The target was a lipocalin-like protein from Chitinophaga, with this sequence: MFTVAAQKTSPAFQLKQLSWLEGKWTRTNTKPGRSGYEEWKKITPLSWKGQGITLKGTDTAFVEQLALEVKKDTLYYVAVVAENNGPVYFRITEVNANGFICENSTHDFPKKIVYWRNGNVLRVITSDEKKSIGFLFQKQEKQ

The starting design was an 85-residue minibinder: MKKIEEETKEKMLELLDELIKEVESQEEKDPDVLALIFRLKYRIERIKDFDKIQKKNIKIFIKELRFLLGDHEYVNELEEELKKV

Structure prediction before any mutation:
Amino acid sequence: MFTVAAQKTSPAFQLKQLSWLEGKWTRTNTKPGRSGYEEWKKITPLSWKGQGITLKGTDTAFVEQLALEVKKDTLYYVAVVAENNGPVYFRITEVNANGFICENSTHDFPKKIVYWRNGNVLRVITSDEKKSIGFLFQKQEKQ
Amino acid sequence: MKKIEEETKEKMLELLDELIKEVESQEEKDPDVLALIFRLKYRIERIKDFDKIQKKNIKIFIKELRFLLGDHEYVNELEEELKKV
């Protein structure tokens, strides 16, 4: 008789699956004269910090402060931007070795964010019920 | 909401819809600008009044749009409309 035990997925295991995210990811779908990147650092096994930066020329246009944090045994994607009134939490609803889905149905836009990696290419798709916007990145090689 | 605030809301939504048309007509659509426009439009659609906090956040959106788009007629009009309230 063969018995398959359900795999228990903890926030620590979820973050370990996402270890490929660490480092710097350079935007590849920008208009001429514009650039950007997203950079992630592991602060603890359960708390990662990220930063998204959009530039025009050498000047920073805006910055997003990002985090992957655990609250009450649940993993959250956290975004802080100047035009919002504090952090916005998106609950991680799916995770595997290639990416994650996070959601906040009460947020205006986006309500859903998908990170999906294929090798050294990262796609980040932000969406709601009617529309979506995709951001493409290439992993930056360490110097 | 006051009559002037309703007029401002309607005009700002019209300007944002024109910006969306302009960006979406481009061969390579600008995802950074679209993201800002969608977020601002969503915010204005649901505004109950133009209080101090809402106006501050809308000003930040407009500043970010101007940074990305430069001198742009619709961004200038958005800024002028906000001054009315």

The binder sat with its second and third helices against the target's strands and loops. Binder Asp30 and Asp32 paired with target Arg34, while binder Arg39 and Arg43 paired with target Glu83 and Asp108, respectively. Binder Phe38 lay against target Phe109 and Ile133, and binder Leu68 against target Arg34 and Phe62. All structures and outcomes here are computed estimates awaiting experimental confirmation.

## Design 1

With Arg39Lys, Ile53Glu and Phe67Ile, the complex was predicted to be more stable than the starting one. Lys39, on helix 2, kept the salt bridge to target Glu83 and the contact with Phe109. On helix 3, Glu53 hydrogen-bonded to target Asn85, which isoleucine had only grazed, while Ile67 kept target Thr60 and Ala61 but gave up Lys56 and Asp59. The new polar contact may have helped, though no mutation was tested alone. This became the working design.

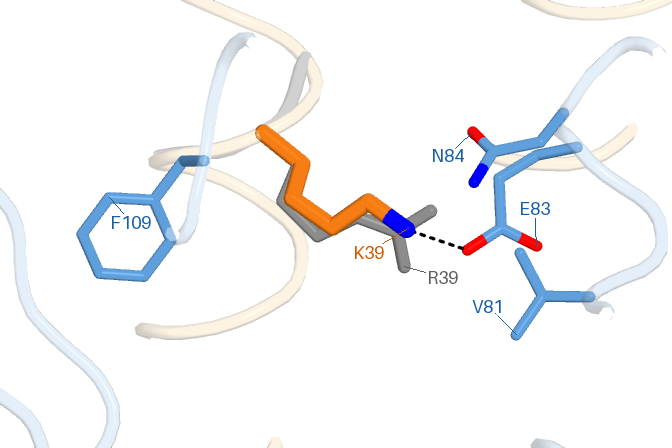
Arg39Lys near target Glu83 and Phe109, with the old side chain gray, the new one orange and target residues blue. Throughout, dashed lines are the polar contacts of just the one model drawn; the discussion ignores those that don't recur across predictions.

## Design 2

For predicted binding, Gln26Ser, Pro31Phe and Asn57Leu were a large step backward from the working design. Loop position 26 stayed marginal, and position 31, early in helix 2, shifted from target Phe135 to Ile133. Leu57, on helix 3, could not supply asparagine's hydrogen bond to target Asn85, and binder Lys39 and Arg43 lost their bonds to target Glu83 and Asn84. Weakened polar pairing with this loop plausibly contributed.

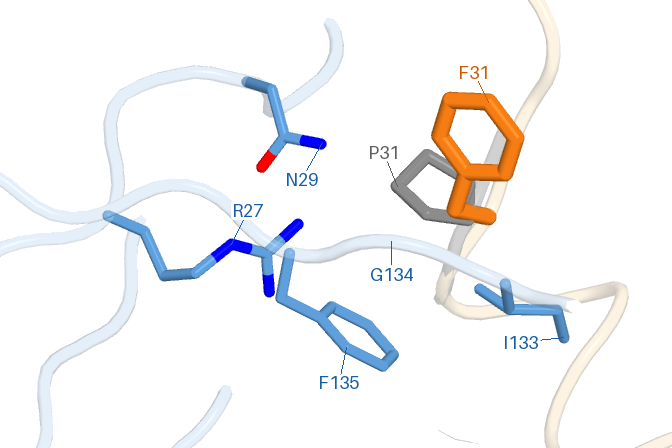
Pro31Phe near target Ile133, Gly134 and Phe135.

## Design 3

The Phe38Val and Asn57Arg variant was predicted to bind better than the working design. Val38, on helix 2, retained only target Phe109, while Arg57 traded the Asn85 hydrogen bond for one to the backbone of target Ala82. Binder Glu24 gained a salt bridge to target Lys131, though Lys39 lost its bridge to Glu83. A smaller residue at 38 and a longer donor at 57 may have let the helices settle better. Both were carried forward.

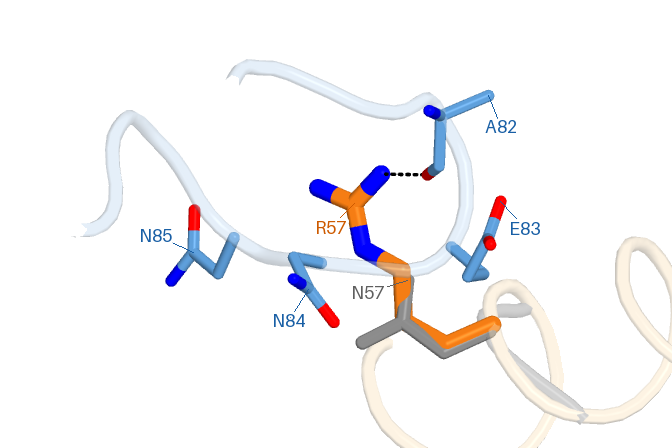
Asn57Arg beside target Ala82, Glu83, Asn84 and Asn85.

## Design 4

The complex bearing Gln26Glu, Tyr42Arg and Gln54Met was computed to be tighter than that of the working design. Glu26 turned a glancing contact with target Lys31 into a salt bridge. Arg42, on helix 2, replaced tyrosine's hydrogen bond to target Asp128 with another, still resting against Asp108 and Phe109. Binder Lys39 regained its bridge to target Glu83, and position 54, on helix 3, made no lasting contact either way. Better charge matching probably explained the gain, and this became the working design.

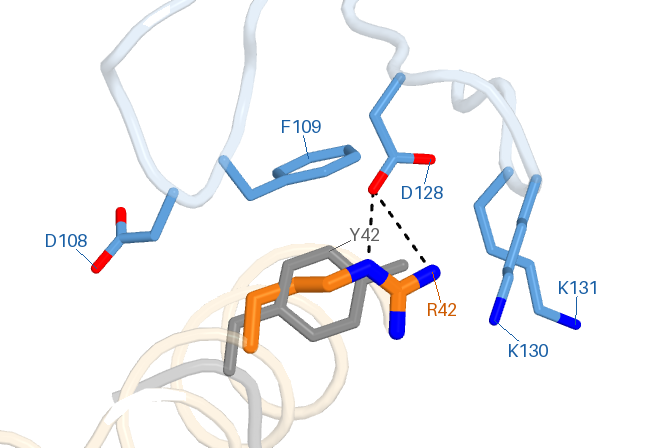
Tyr42Arg near target Asp108, Phe109 and Asp128.

## Design 5

With Pro31Asn and Asp32Glu, the modelled complex was about as stable as before. Asn31 left target Phe135 for Ile133 and a hydrogen bond to the Gly134 backbone. Glu32 lost contact with target Thr54 but kept the bridges to Arg27 and Arg34, suggesting that either acid could serve. The working design stayed unchanged.

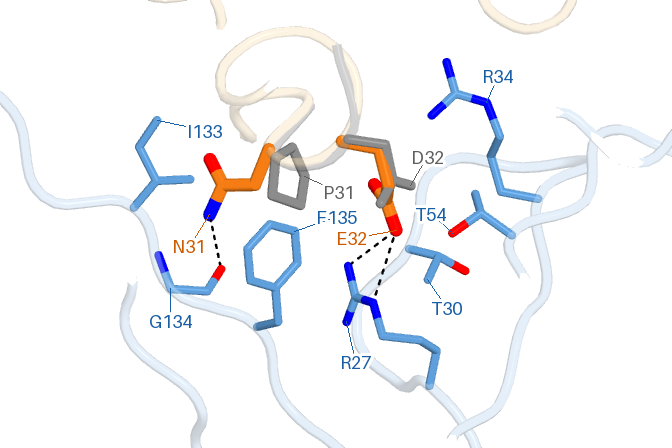
Asp32Glu and Pro31Asn near target Arg27, Arg34, Ile133 and Gly134.

## Design 6

Ala35Asn, Lys39Arg and Arg57Gln brought neither a gain nor a loss in predicted binding. Position 35, on helix 2, moved from target Ile133 to Phe135. Arg39 kept the Glu83 bridge and reached target Phe62, perhaps offsetting Gln57's loss of arginine's backbone hydrogen bonds to target Ala82 and Asn84. None was kept.

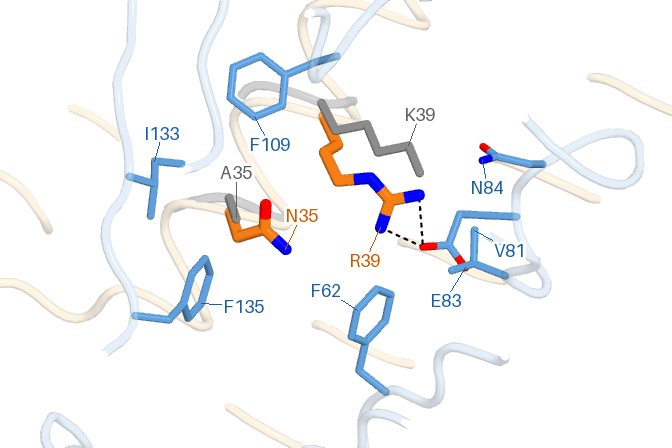
Lys39Arg and Ala35Asn near target Phe62, Glu83, Phe109 and Phe135.

## Design 7

The Glu26Tyr, Arg46Gln and Leu68Glu variant was modelled as a far worse binder than the working design. Tyr26 gave up the bridge to target Lys31, and Gln46, on helix 2, lost hydrogen bonds to the backbone of target Thr106 and His107. Glu68, on helix 3, paired with target Arg34 but lost leucine's snug fit against Arg34 and Ala61. The new bridge apparently could not repay these losses.

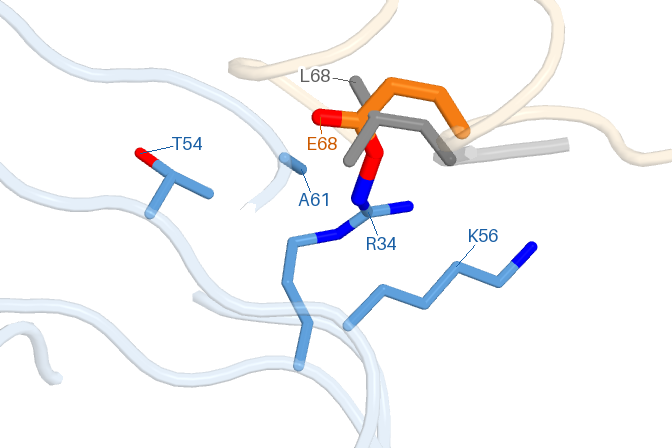
Leu68Glu near target Arg34, Lys56 and Ala61.

## Design 8

The complex carrying Lys39Arg, Arg57Gln and Glu64Gln was predicted to be about as tight as that of the working design. Arg39 held target Glu83, while Gln57 again lost the backbone bonds. On helix 3, Gln64 replaced a like-charge approach to target Glu83 with a hydrogen bond but lost contact with Phe62. These effects may have cancelled, and none of the mutations was kept.

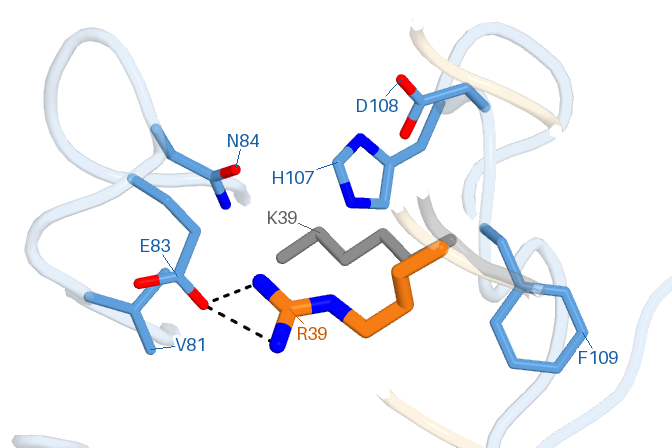
Lys39Arg near target Glu83, Asn84 and Phe109.

## Design 9

With Arg42Ile and Arg57Ser, the complex was expected to be less stable. Ile42 still touched target Asp108 and Phe109 but had no charge to offer Asp128. The short Ser57 bonded to the backbone of target Glu83 but lost arginine's broader hold on that loop. Either loss could have contributed.

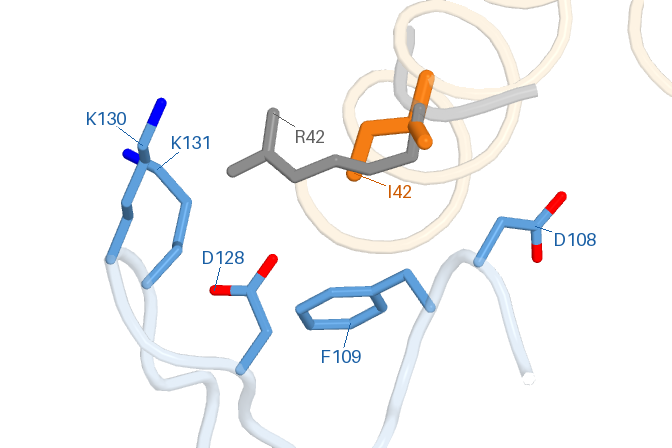
Arg42Ile near target Asp108, Phe109 and Asp128.

## Design 10

Glu24Tyr, Arg43His and Leu68Arg were a major setback for predicted binding. No reliable pose emerged, so new contacts could not be read. The mutations removed the partners of target Lys131 (Glu24, helix 1) and Asp108 (Arg43, helix 2), and added positive charge where leucine had sat beside target Arg34 and Lys56. Any of these could have been costly.

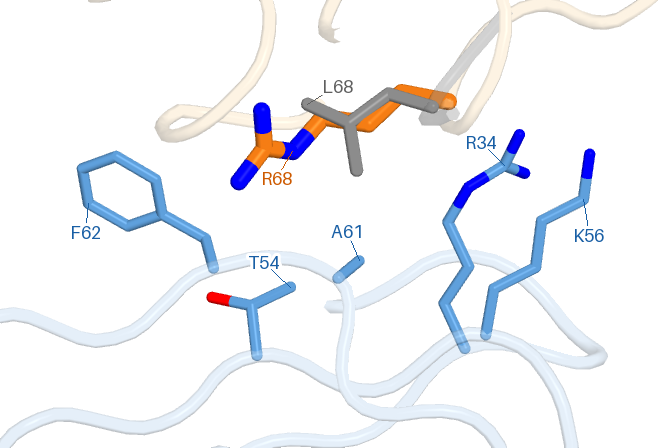
Leu68Arg with target Arg34, Lys56 and Ala61.

## Design 11

The Glu28Arg, Lys39Arg and Ile60Met variant was computed to bind about as well as the working design. Loop position 28 exchanged a hydrogen bond to target Lys31 for one to the Thr30 backbone. Arg39 kept the Glu83 bridge, and Met60, on helix 3, covered target Ala82 and Glu83 as isoleucine had. These looked like equivalent exchanges, and the working design stood.

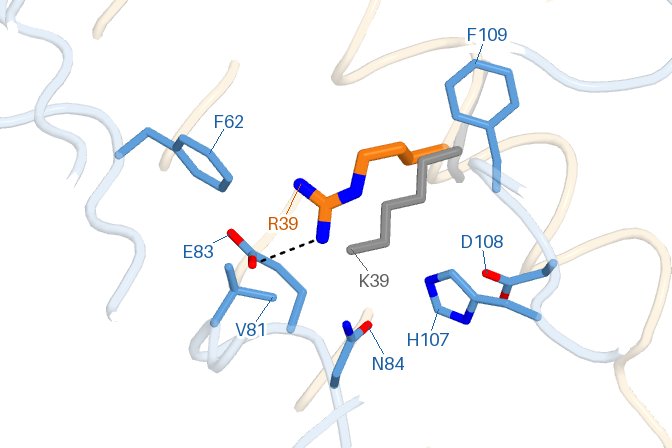
Lys39Arg near target Phe62, Glu83 and Phe109.

## Design 12

The complex with Val38Pro, Arg43Lys and Ile60Leu was predicted to be much looser than that of the working design. Pro38 lost valine's contacts, by then including target Lys131 and Ile133, and only brushed Phe109. Lys43 lost the bridge to target Asp108, and Leu60 hardly reached Glu83. Proline may have distorted helix 2, which would fit binder Lys39 also losing its salt bridge.

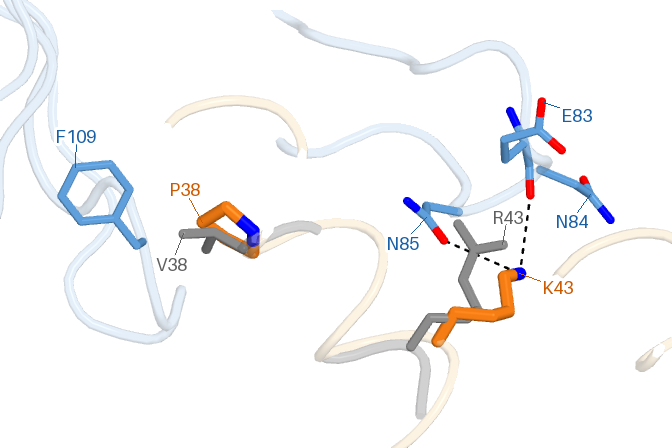
Arg43Lys and Val38Pro near target Glu83, Asn85 and Phe109, with the old binder laid onto the new pose.

## Design 13

With Glu28Ile, Lys39Phe and Arg57Gln, the modelled complex was far less stable. Ile28 lost the hydrogen bond to target Lys31. Phe39 lay against target Val81, His107, Asp108 and Phe109 but abandoned Glu83. Gln57 lost its backbone bonds as in Designs 6 and 8, where it was tolerated alongside Arg39, so the missing charge at 39 was a likely cause.

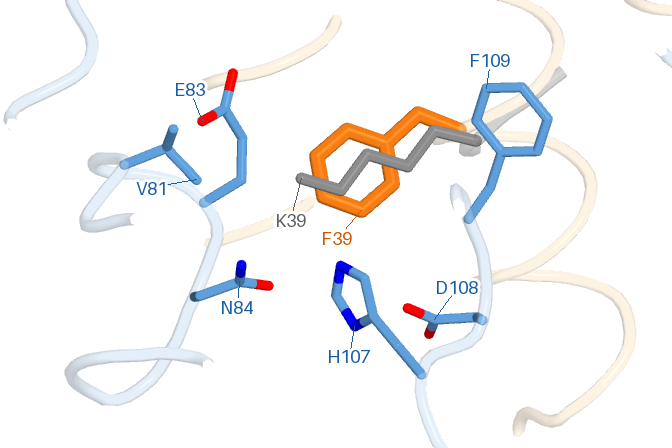
Lys39Phe near target Val81, Glu83, His107 and Phe109.

## Design 14

Val33Leu, Arg42Tyr and Ile60Phe were a step down in predicted binding. Position 33, on helix 2, still only skimmed target Arg34, and Phe60 kept isoleucine's partners. Tyr42 reduced the bridge with target Asp128 to a hydrogen bond, and binder Lys39 lost its bridge to Glu83. Together with Designs 4 and 9, this suggested a preference for arginine at 42.

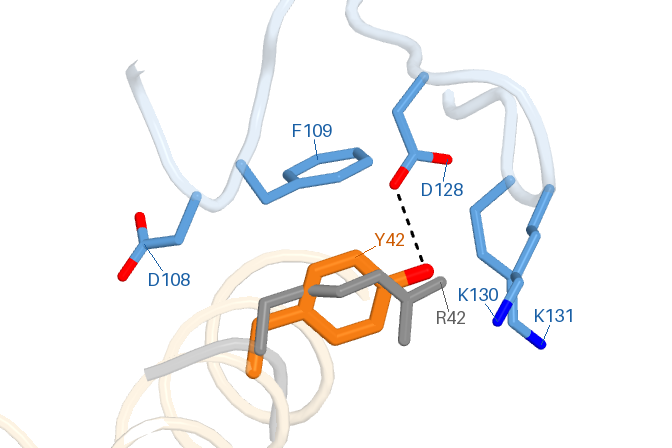
Arg42Tyr near target Asp108, Phe109 and Asp128.

## Design 15

The Pro31Ser, Leu36Lys and Leu68Trp variant was expected to bind far worse than the working design. Ser31 added a hydrogen bond to the target Gly134 backbone, and Lys36, on helix 2, added a bridge to Glu83 while still touching Phe62. Trp68 reached target Thr54 but lost the backbone bond to Lys56, and binder Asp32 lost its bridge to Arg34. Tryptophan may have crowded this site, though the contacts did not explain so large a drop.

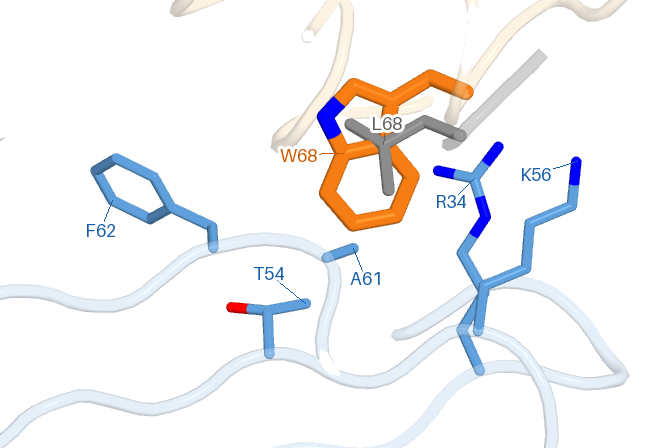
Leu68Trp near target Arg34, Thr54, Lys56 and Ala61.

## Design 16

The complex bearing Lys39Glu and Arg57Gln was computed to be far looser than that of the working design. The binder adopted a different pose, with Glu39 against target Pro45 and Gln57 making no lasting contact. Since Gln57 had been tolerated with Arg39, repulsion between Glu39 and target Glu83 was the likeliest explanation.

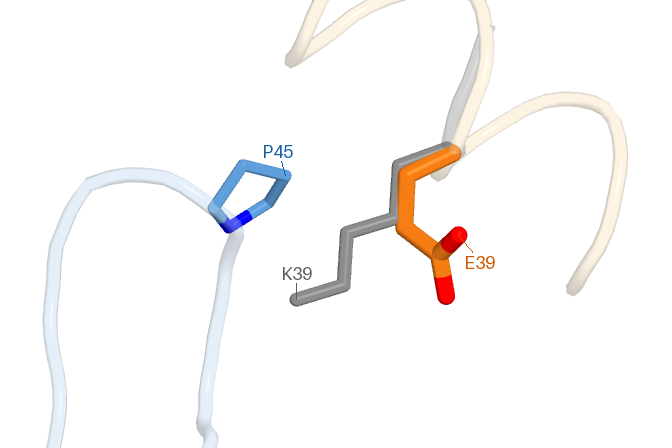
Lys39Glu with target Pro45, with the old binder laid onto the new pose.

## The final design

Design 4 was the best overall, predicted to bind far better than the start through a confidently modelled interface. It carried Gln26Glu, Phe38Val, Arg39Lys, Tyr42Arg, Ile53Glu, Gln54Met, Asn57Arg and Phe67Ile.

Its sequence was: MKKIEEETKEKMLELLDELIKEVESEEEKDPDVLALIVKLKRRIERIKDFDKEMKKRIKIFIKELRILLGDHEYVNELEEELKKV

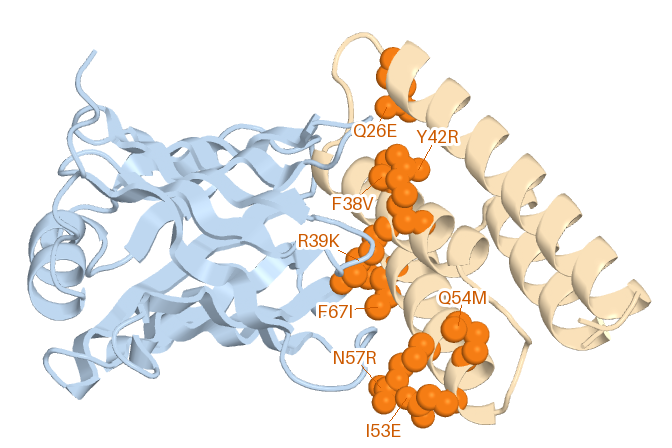
The final complex, with the target pale blue, the binder pale orange and side chains that differ from the start as orange spheres.

## What this target wants

The predictions favored a positively charged face on binder helix 2: lysine or arginine at 39 for target Glu83, and arginines at 42 for Asp128, 43 for Asp108 and 46 for the Thr106 and His107 backbone. Arginine at 57 suited the target loop from Ala82 to Asn85, with glutamine tolerated alongside Arg39. Acids at binder positions 24, 26, 30 and 32 matched target Lys131, Lys31, Arg34 and Arg27.

Moderately sized nonpolar residues completed the favored interface: valine at 38 against target Phe109 and Ile133, isoleucine or methionine at 60 over Ala82 and Glu83, and leucine at 68 against Arg34 and Ala61. The predictions argued against an acid or aromatic ring at 39, an uncharged residue at 42, proline at 38, and charged or bulky replacements at 68. Because mutations always came in groups, each of these preferences remained an inference.